Designing an antibody Fv against a helical phage protein from Chloroflexota

This site poses a mixed chemical problem. Its helices expose greasy side chains next to a run of acidic ones, so a binder has to cover hydrocarbon without leaving charged groups buried and unpaired.

Target: MSDQLDETLKEKYKDISFDRFVKQWQYDAVSSAGVVHSSITMLVNMIENEEDIDLEEIKTILEIALQSNENTIKKIRFAAKFIEDQTLAKDS

Starting Fv: VH: QVQLVESGGVVVQPGGSLRLSCAASGFTFSDYSMHWVRQAPGKGLEWVSLITRKTGSAHYSDSVKGRFTISRDNSKNSLYLQMNSLRTEDTALYYCAKNFTDDGKLEGMDAWGQGTLVTVSS VL: QSVLTQPPSASGTPGQRVTISCSGSSADFVNLYINWYQHLPGTAPKLLIYSNNKRLSGVPDRFSGSKSGTSASLAISGLQSEDEADYYCAARAIPFTWVFGGGTKLTVL

The two are predicted to dock like this:
Amino acid sequence: MSDQLDETLKEKYKDISFDRFVKQWQYDAVSSAGVVHSSITMLVNMIENEEDIDLEEIKTILEIALQSNENTIKKIRFAAKFIEDQTLAKDS
Amino acid sequence: QVQLVESGGVVVQPGGSLRLSCAASGFTFSDYSMHWVRQAPGKGLEWVSLITRKTGSAHYSDSVKGRFTISRDNSKNSLYLQMNSLRTEDTALYYCAKNFTDDGKLEGMDAWGQGTLVTVSS
Amino acid sequence: QSVLTQPPSASGTPGQRVTISCSGSSADFVNLYINWYQHLPGTAPKLLIYSNNKRLSGVPDRFSGSKSGTSASLAISGLQSEDEADYYCAARAIPFTWVFGGGTKLTVL
Repeated sequence: MSDQLDETLKEKYKDISFDRFVKQWQYDAVSSAGVVHSSITMLVNMIENEEDIDLEEIKTILEIALQSNENTIKKIRFAAKFIEDQTLAKDS
Repeated sequence: QVQLVESGGVVVQPGGSLRLSCAASGFTFSDYSMHWVRQAPGKGLEWVSLITRKTGSAHYSDSVKGRFTISRDNSKNSLYLQMNSLRTEDTALYYCAKNFTDDGKLEGMDAWGQGTLVTVSS
Repeated sequence: QSVLTQPPSASGTPGQRVTISCSGSSADFVNLYINWYQHLPGTAPKLLIYSNNKRLSGVPDRFSGSKSGTSASLAISGLQSEDEADYYCAARAIPFTWVFGGGTKLTVL
């Protein structure tokens, strides 16, 4: 379950041109990073508005942010490997 | 038996305001998050808003953010939607729905009302 | 706003198996828990499937769900005339924010 993103990234970007990779990868990375930003903004607004939320709601928001942050890191590592492999192929 | 009954849908002019109500029975209302979902004529279902369980934090779709306010009164087993600055595109059948969870995180809207019709027209 | 894409229509004949797809453009789709709803016009929507493949109690076992990659499917085996309805996928896209697919009208021929 937790490794399905890596497999999905490999399949999504198989045989893709570099120009298309840059656009599609940017969409994927912004999407998961945006979830982190939205989750944290939600908690900040709840605190600033003195909203009464319980610990389970806070935990849920933080767990979603952590998963999205992990996804963002995986996407960055994937792009680094993609670029490295493309550079090595050209030099061969 | 879980039962949700929406009320308050009427014809209203653009720019007007309207408050919808949803009366809940057959479950411990304060233990569940609650949703509003709408369907415009000839269109699909559109999620509108959620209020979390207990005292509740409110969350909205981008299409209604800043104009609609969801609230709950746990002592009356009632959910509300205050709709301000109404537009013709807000014309829809508005459903109240109960969230359920399985294993703490697996969620869905497992009970729905029959809806109340809001028509925004001159 | 997250987008879940469904075909606008599907059809089948009684007794056959039909599938309805739901796809997301982001690779993050793999982390979503997809719901499937049945909506007979004039009635309340009904939850069939949650968490991608779990049937709600009381839903016939000829309804099943699956998810792989950036796509999810609702399968209906042994198609019956009363299965003619609109079908929606849905998911929580970010904390406490939900999205429905555009819906698929299933016609039973």

All structures and binding changes here are computational predictions, not measurements. H: and L: mark the binder's heavy and light chains, each numbered sequentially, and unprefixed residues belong to the target. Every trial is compared with the template, the best design so far.

Trial 1. L:F96I, in CDR-L3, is predicted to impair binding. The phenyl ring of L:Phe96 lies against Glu57, Thr60 and Ile61, whereas the isoleucine variant cannot be placed reliably. Isoleucine is hydrophobic too, but smaller and branched, so shape probably matters here. The template stays.

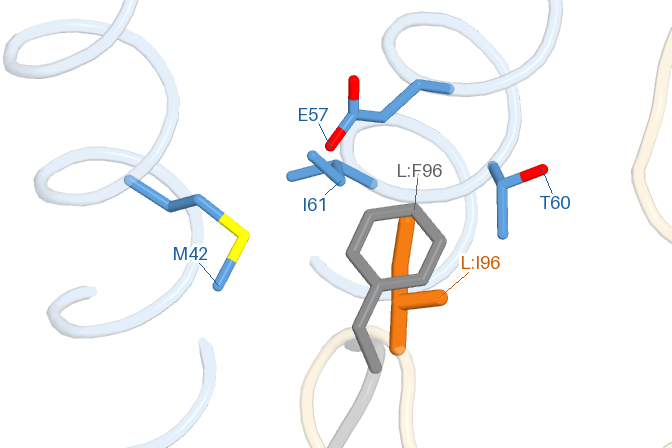
L:F96I near Met42, Glu57, Thr60 and Ile61, with the old side chain gray, the new one orange and target residues blue. These views use one predicted model apiece and draw its polar contacts as dashes; the description keeps to bonds found in a majority of the models.

Trial 2. H:T55V in CDR-H2 and H:K105M in CDR-H3 together weaken the modelled interaction. H:Thr55 hydrogen-bonds to the Asp52 backbone, and H:Lys105 forms a salt bridge with Glu63. The replacements keep roughly the same size but lack the polar groups, and the docking becomes uncertain. Either loss could be responsible, and neither mutation is kept.

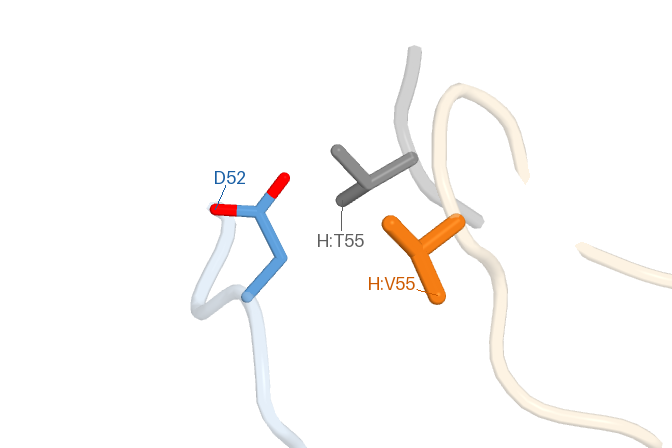
H:T55V beside Asp52.

Trial 3. With H:G56K in CDR-H2, predicted binding is improved. Neither glycine nor lysine touches the target consistently, but the neighbors shift. H:Arg53 trades Asp54 for Glu56 as its salt-bridge partner, and H:Lys54 and H:Thr55 settle against Asp54. Meanwhile, H:Thr55 loses its bond to Asp52 and L:Pro95 leaves Ser39. Extra positive charge near an acidic patch, or a less flexible loop, may explain the gain. This becomes the template.

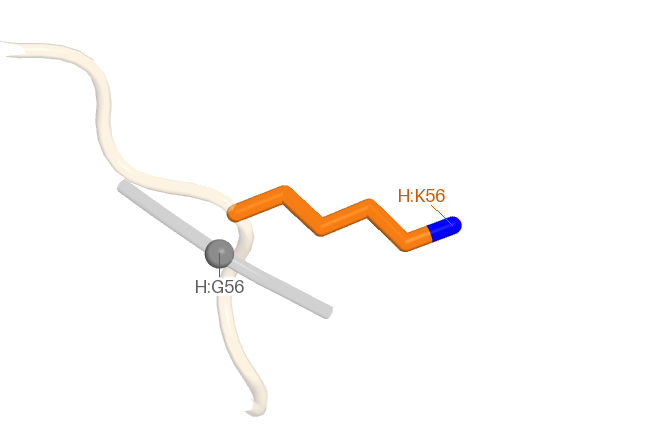
H:G56K, with no target residue close enough to draw.

Trial 4. H:S57R (CDR-H2), H:T101S (CDR-H3) and L:I94L (CDR-L3) are predicted to strengthen binding. H:Ser57 only grazes Glu57, while the long, cationic arginine pairs with Glu51 and Glu57, hydrogen-bonds to the Asp52 backbone and rests on Met46. H:101 has no lasting contact in either form, and L:Leu94 covers Val35 as isoleucine did. Elsewhere, Met42 passes from L:Pro95 to L:Phe96, and the H:Arg53 bridge to Glu56 drops out. The arginine looks like the main contributor, though this trial cannot isolate it. All three carry forward.

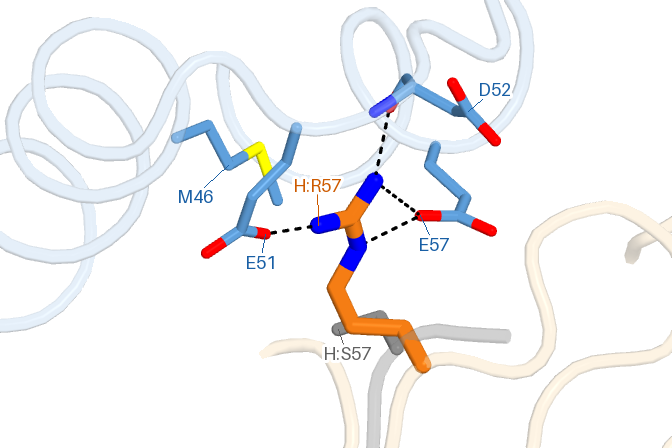
H:S57R among Met46, Glu51, Asp52 and Glu57.

Trial 5. Combining L:S26P and L:D28T in CDR-L1 with L:F96S sharply reduces predicted binding. In the template, L:Ser26 hydrogen-bonds to the target's Asp28, the binder's L:Asp28 engages Asn71 and Lys75, and L:Phe96 covers the patch around Ile61. A hydroxyl, a charge and a ring disappear from those positions at once, and no dependable binding mode emerges. The blame cannot be divided, and the template stands.

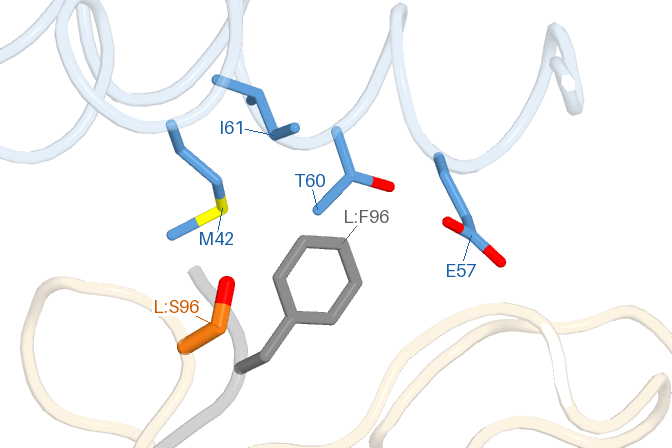
L:F96S laid onto the template's pose, with Met42, Glu57, Thr60 and Ile61.

Trial 6. H:T55A makes the modelled interaction much weaker and is dropped. By now H:Thr55 nestles against Asp52, Asp54 and Glu57 and hydrogen-bonds to Glu57. With alanine, the complex has no trustworthy arrangement. Both alanine and the earlier valine lack a hydroxyl, which suggests that this acidic corner needs a hydrogen-bond donor, although alanine also gives up bulk.

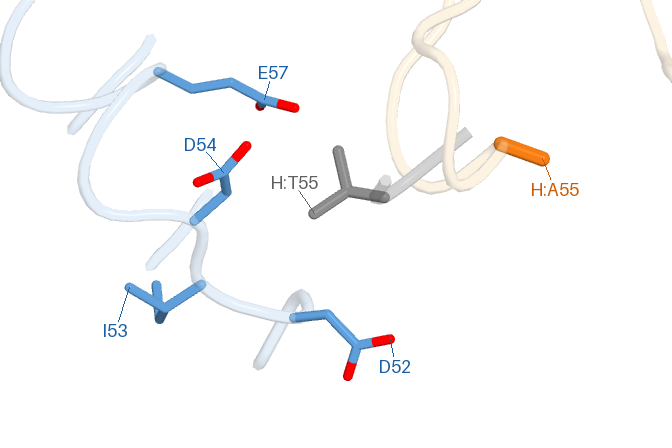
H:T55A laid onto the template's pose, with Asp52, Ile53, Asp54 and Glu57.

Trial 7. L:D28Y is predicted to impair binding severely. The L:Asp28 carboxylate accepts a hydrogen bond from Asn71 and pairs with Lys75. Tyrosine is neutral and far bulkier, and the Fv's position becomes unclear. Lost charge pairing, crowding or both are plausible causes. Aspartate stays.

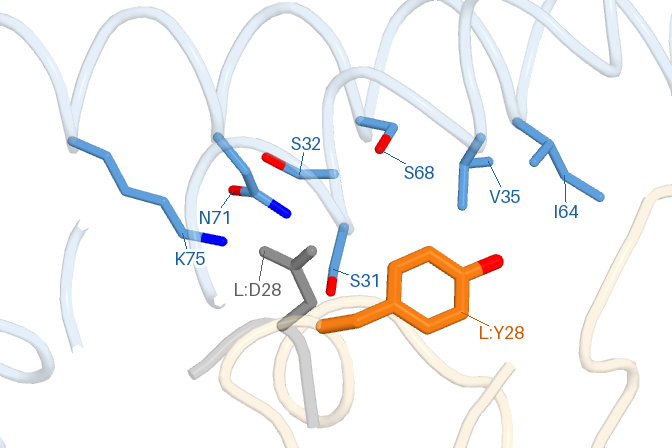
L:D28Y surrounded by Ser31, Ser32, Val35, Ile64, Ser68, Asn71 and Lys75.

Trial 8. Predicted binding falls steeply with H:R57I. Isoleucine still touches Met46 but cannot replace the salt bridges to Glu51 and Glu57 or the bond to the Asp52 backbone. Hydrogen bonds from H:Thr52 to Glu57, and from CDR-L1 to the target's Asp28, also vanish. New packing on Ile53 and Met42 does not compensate, so the arginine's charged tip seems to be its valuable part. The template keeps it.

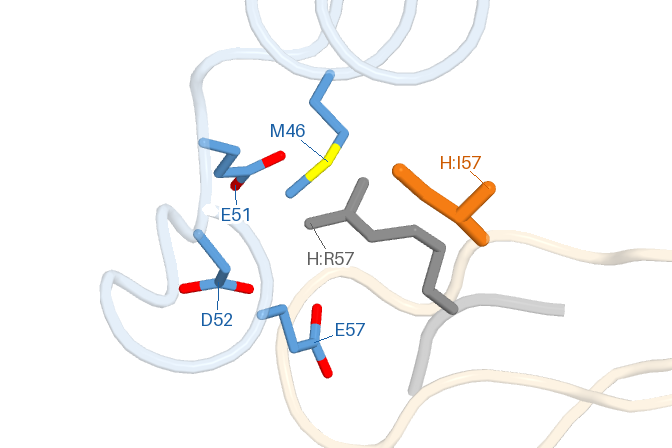
H:R57I with Met46, Glu51, Asp52 and Glu57.

Trial 9. H:E107V, in CDR-H3, is predicted to improve binding. Neither side chain has a persistent target contact. However, Glu56 gains a salt bridge from H:Arg53 and a hydrogen bond from H:Ser101, while H:Thr52 and L:Ser26 lose hydrogen bonds and H:Lys54 leaves Asp54. Removing a negative charge may ease the approach to this acidic surface. The variant is the new template.

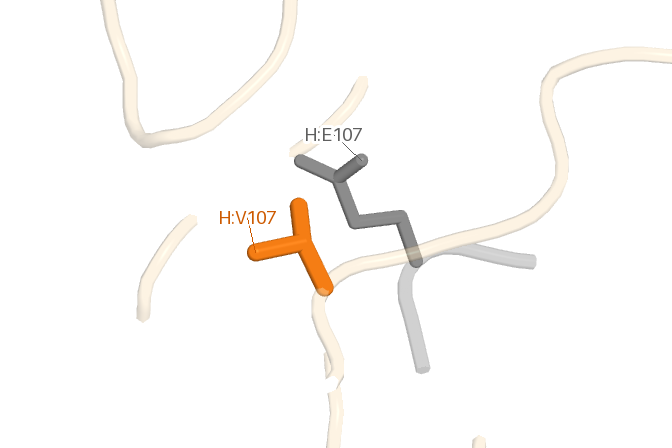
H:E107V, with no target residue within drawing range.

Trial 10. L:Y33W, in CDR-L1, leaves predicted binding essentially unchanged. L:Tyr33 packs against Glu63 and hydrogen-bonds to it and to Gln67, while tryptophan merely brushes them. Those bonds apparently bring little net benefit, perhaps because water can satisfy the same groups. The mutation is not adopted.

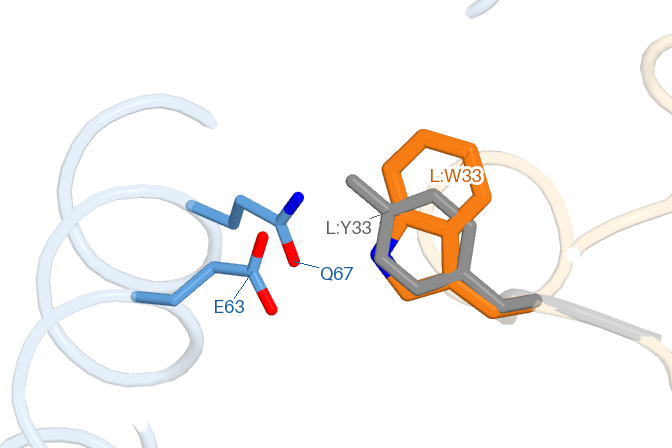
L:Y33W next to Glu63 and Gln67.

Trial 11. H:A58T, in CDR-H2, makes no appreciable difference to predicted binding. Neither residue holds a contact with the target, so the added hydroxyl presumably has little to offer. The template is retained.

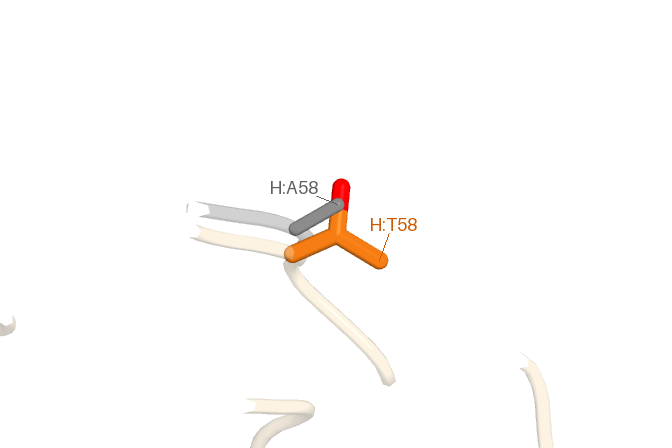
H:A58T, with no target residue near enough to show.

Trial 12. The modelled interaction gets weaker with H:S101T and H:D102S in CDR-H3 plus L:L94G. H:Thr101 keeps the hydrogen bond to Glu56 and adds packing, and H:102 stays out of contact. Glycine gives up the leucine's hold on Val35 and only skims Ile64. Elsewhere, H:Leu106 reaches Thr60 and L:Tyr33 loses its bond to Glu63. Uncovering Val35 is a likely cost, but it is not tested separately. The set is discarded.

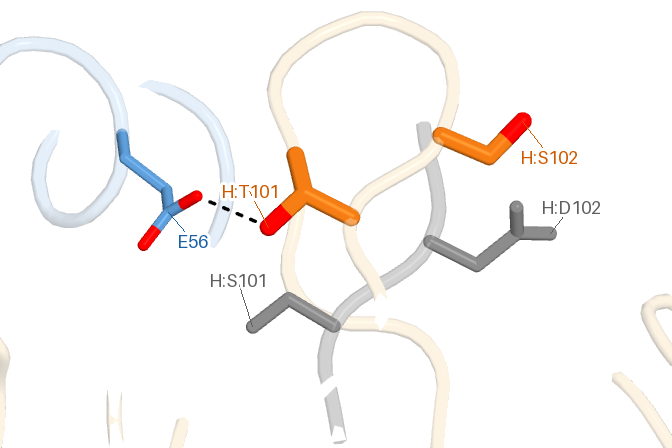
H:S101T and H:D102S, shown with Glu56.

Trial 13. H:R57S with H:S101T is predicted to weaken binding. Threonine again bonds to and packs against Glu56, but serine is too short to reach Met46 or Glu51 and scarcely meets Glu57. H:Lys54 regains Asp54, and L:Tyr33 loses its bond to Gln67. Given trial 8, the missing arginine salt bridges are the likelier cause. The template stays.

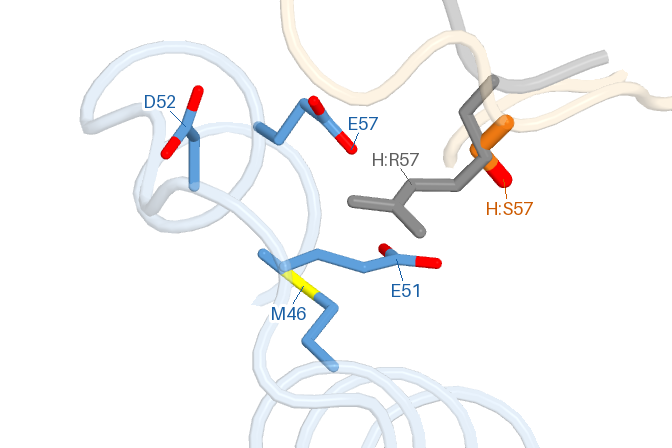
H:R57S near Met46, Glu51, Asp52 and Glu57.

Trial 14. Predicted binding is reduced by L:F96Y. Tyrosine keeps the contacts with Glu57 and Ile61 but loses Met42 and Thr60. H:Arg53 and H:Ser101 also loosen their grip on Asp54 and Glu56, despite hydrogen bonds gained by H:Thr52 and CDR-L1. The extra hydroxyl may shift the ring in a snug, largely nonpolar spot. Phenylalanine is kept.

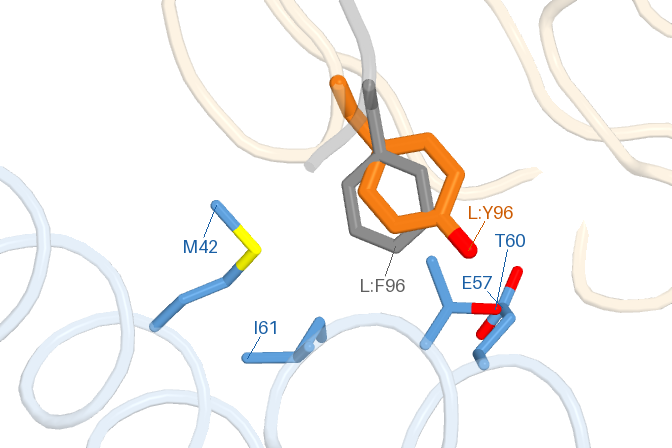
L:F96Y with Met42, Glu57, Thr60 and Ile61.

Trial 15. L:F29D and L:Y33Q, both in CDR-L1, make the modelled interaction stronger. L:29 has no stable target contact before or after, and L:Gln33 gives up the tyrosine's contacts with Glu63 and Gln67. This fits trial 10, where those bonds seem dispensable, but the contacts do not explain the gain. Both mutations enter the template.

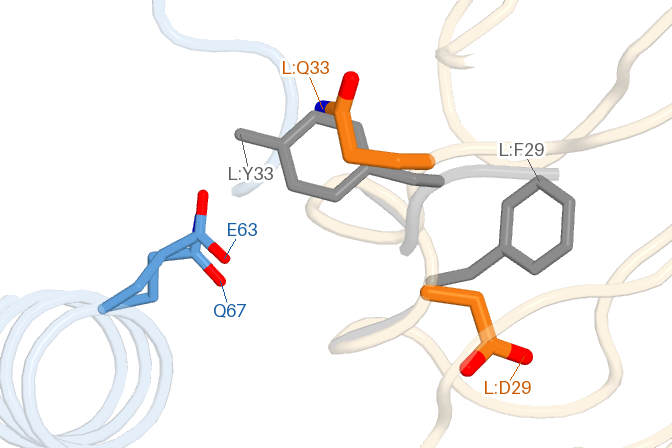
L:Y33Q and L:F29D, shown with Glu63 and Gln67.

The trial 15 design is the best overall, with a confidently modelled interface and far better predicted binding than the start. It carries H:G56K, H:S57R, H:T101S, H:E107V, L:F29D, L:Y33Q and L:I94L.

Final Fv: VH: QVQLVESGGVVVQPGGSLRLSCAASGFTFSDYSMHWVRQAPGKGLEWVSLITRKTKRAHYSDSVKGRFTISRDNSKNSLYLQMNSLRTEDTALYYCAKNFSDDGKLVGMDAWGQGTLVTVSS VL: QSVLTQPPSASGTPGQRVTISCSGSSADDVNLQINWYQHLPGTAPKLLIYSNNKRLSGVPDRFSGSKSGTSASLAISGLQSEDEADYYCAARALPFTWVFGGGTKLTVL

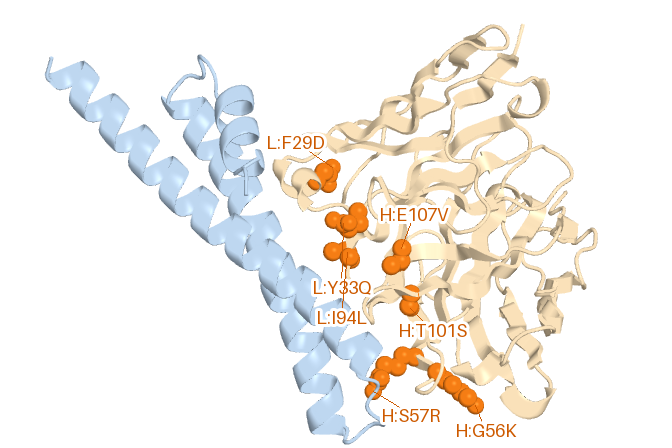
The final complex, with the target pale blue, the binder pale orange and side chains that differ from the start as orange spheres.

For this target, the predictions favor positive charges and hydrogen-bond donors facing the acidic stretch from Glu51 to Glu57. The best evidence is for arginine at H:57 and threonine at H:55, with H:Arg53 and H:Ser101 alongside. Over the hydrophobic patch they favor phenylalanine at L:96, flanked by L:Pro95 and an aliphatic side chain at L:94 on Val35. Asn71 and Lys75 call for a small acidic residue at L:28. In the final model, H:Lys105 and L:Arg92 also pair with Glu63, and H:Asp103 with Lys59, though none is tested alone.

The predictions argue against nonpolar replacements at H:55 or H:57, a bulky neutral residue at L:28, and even conservative swaps of L:Phe96. Positions without direct contacts still deserve attention, since both adding a positive charge at H:56 and removing a negative one at H:107 improve predicted binding.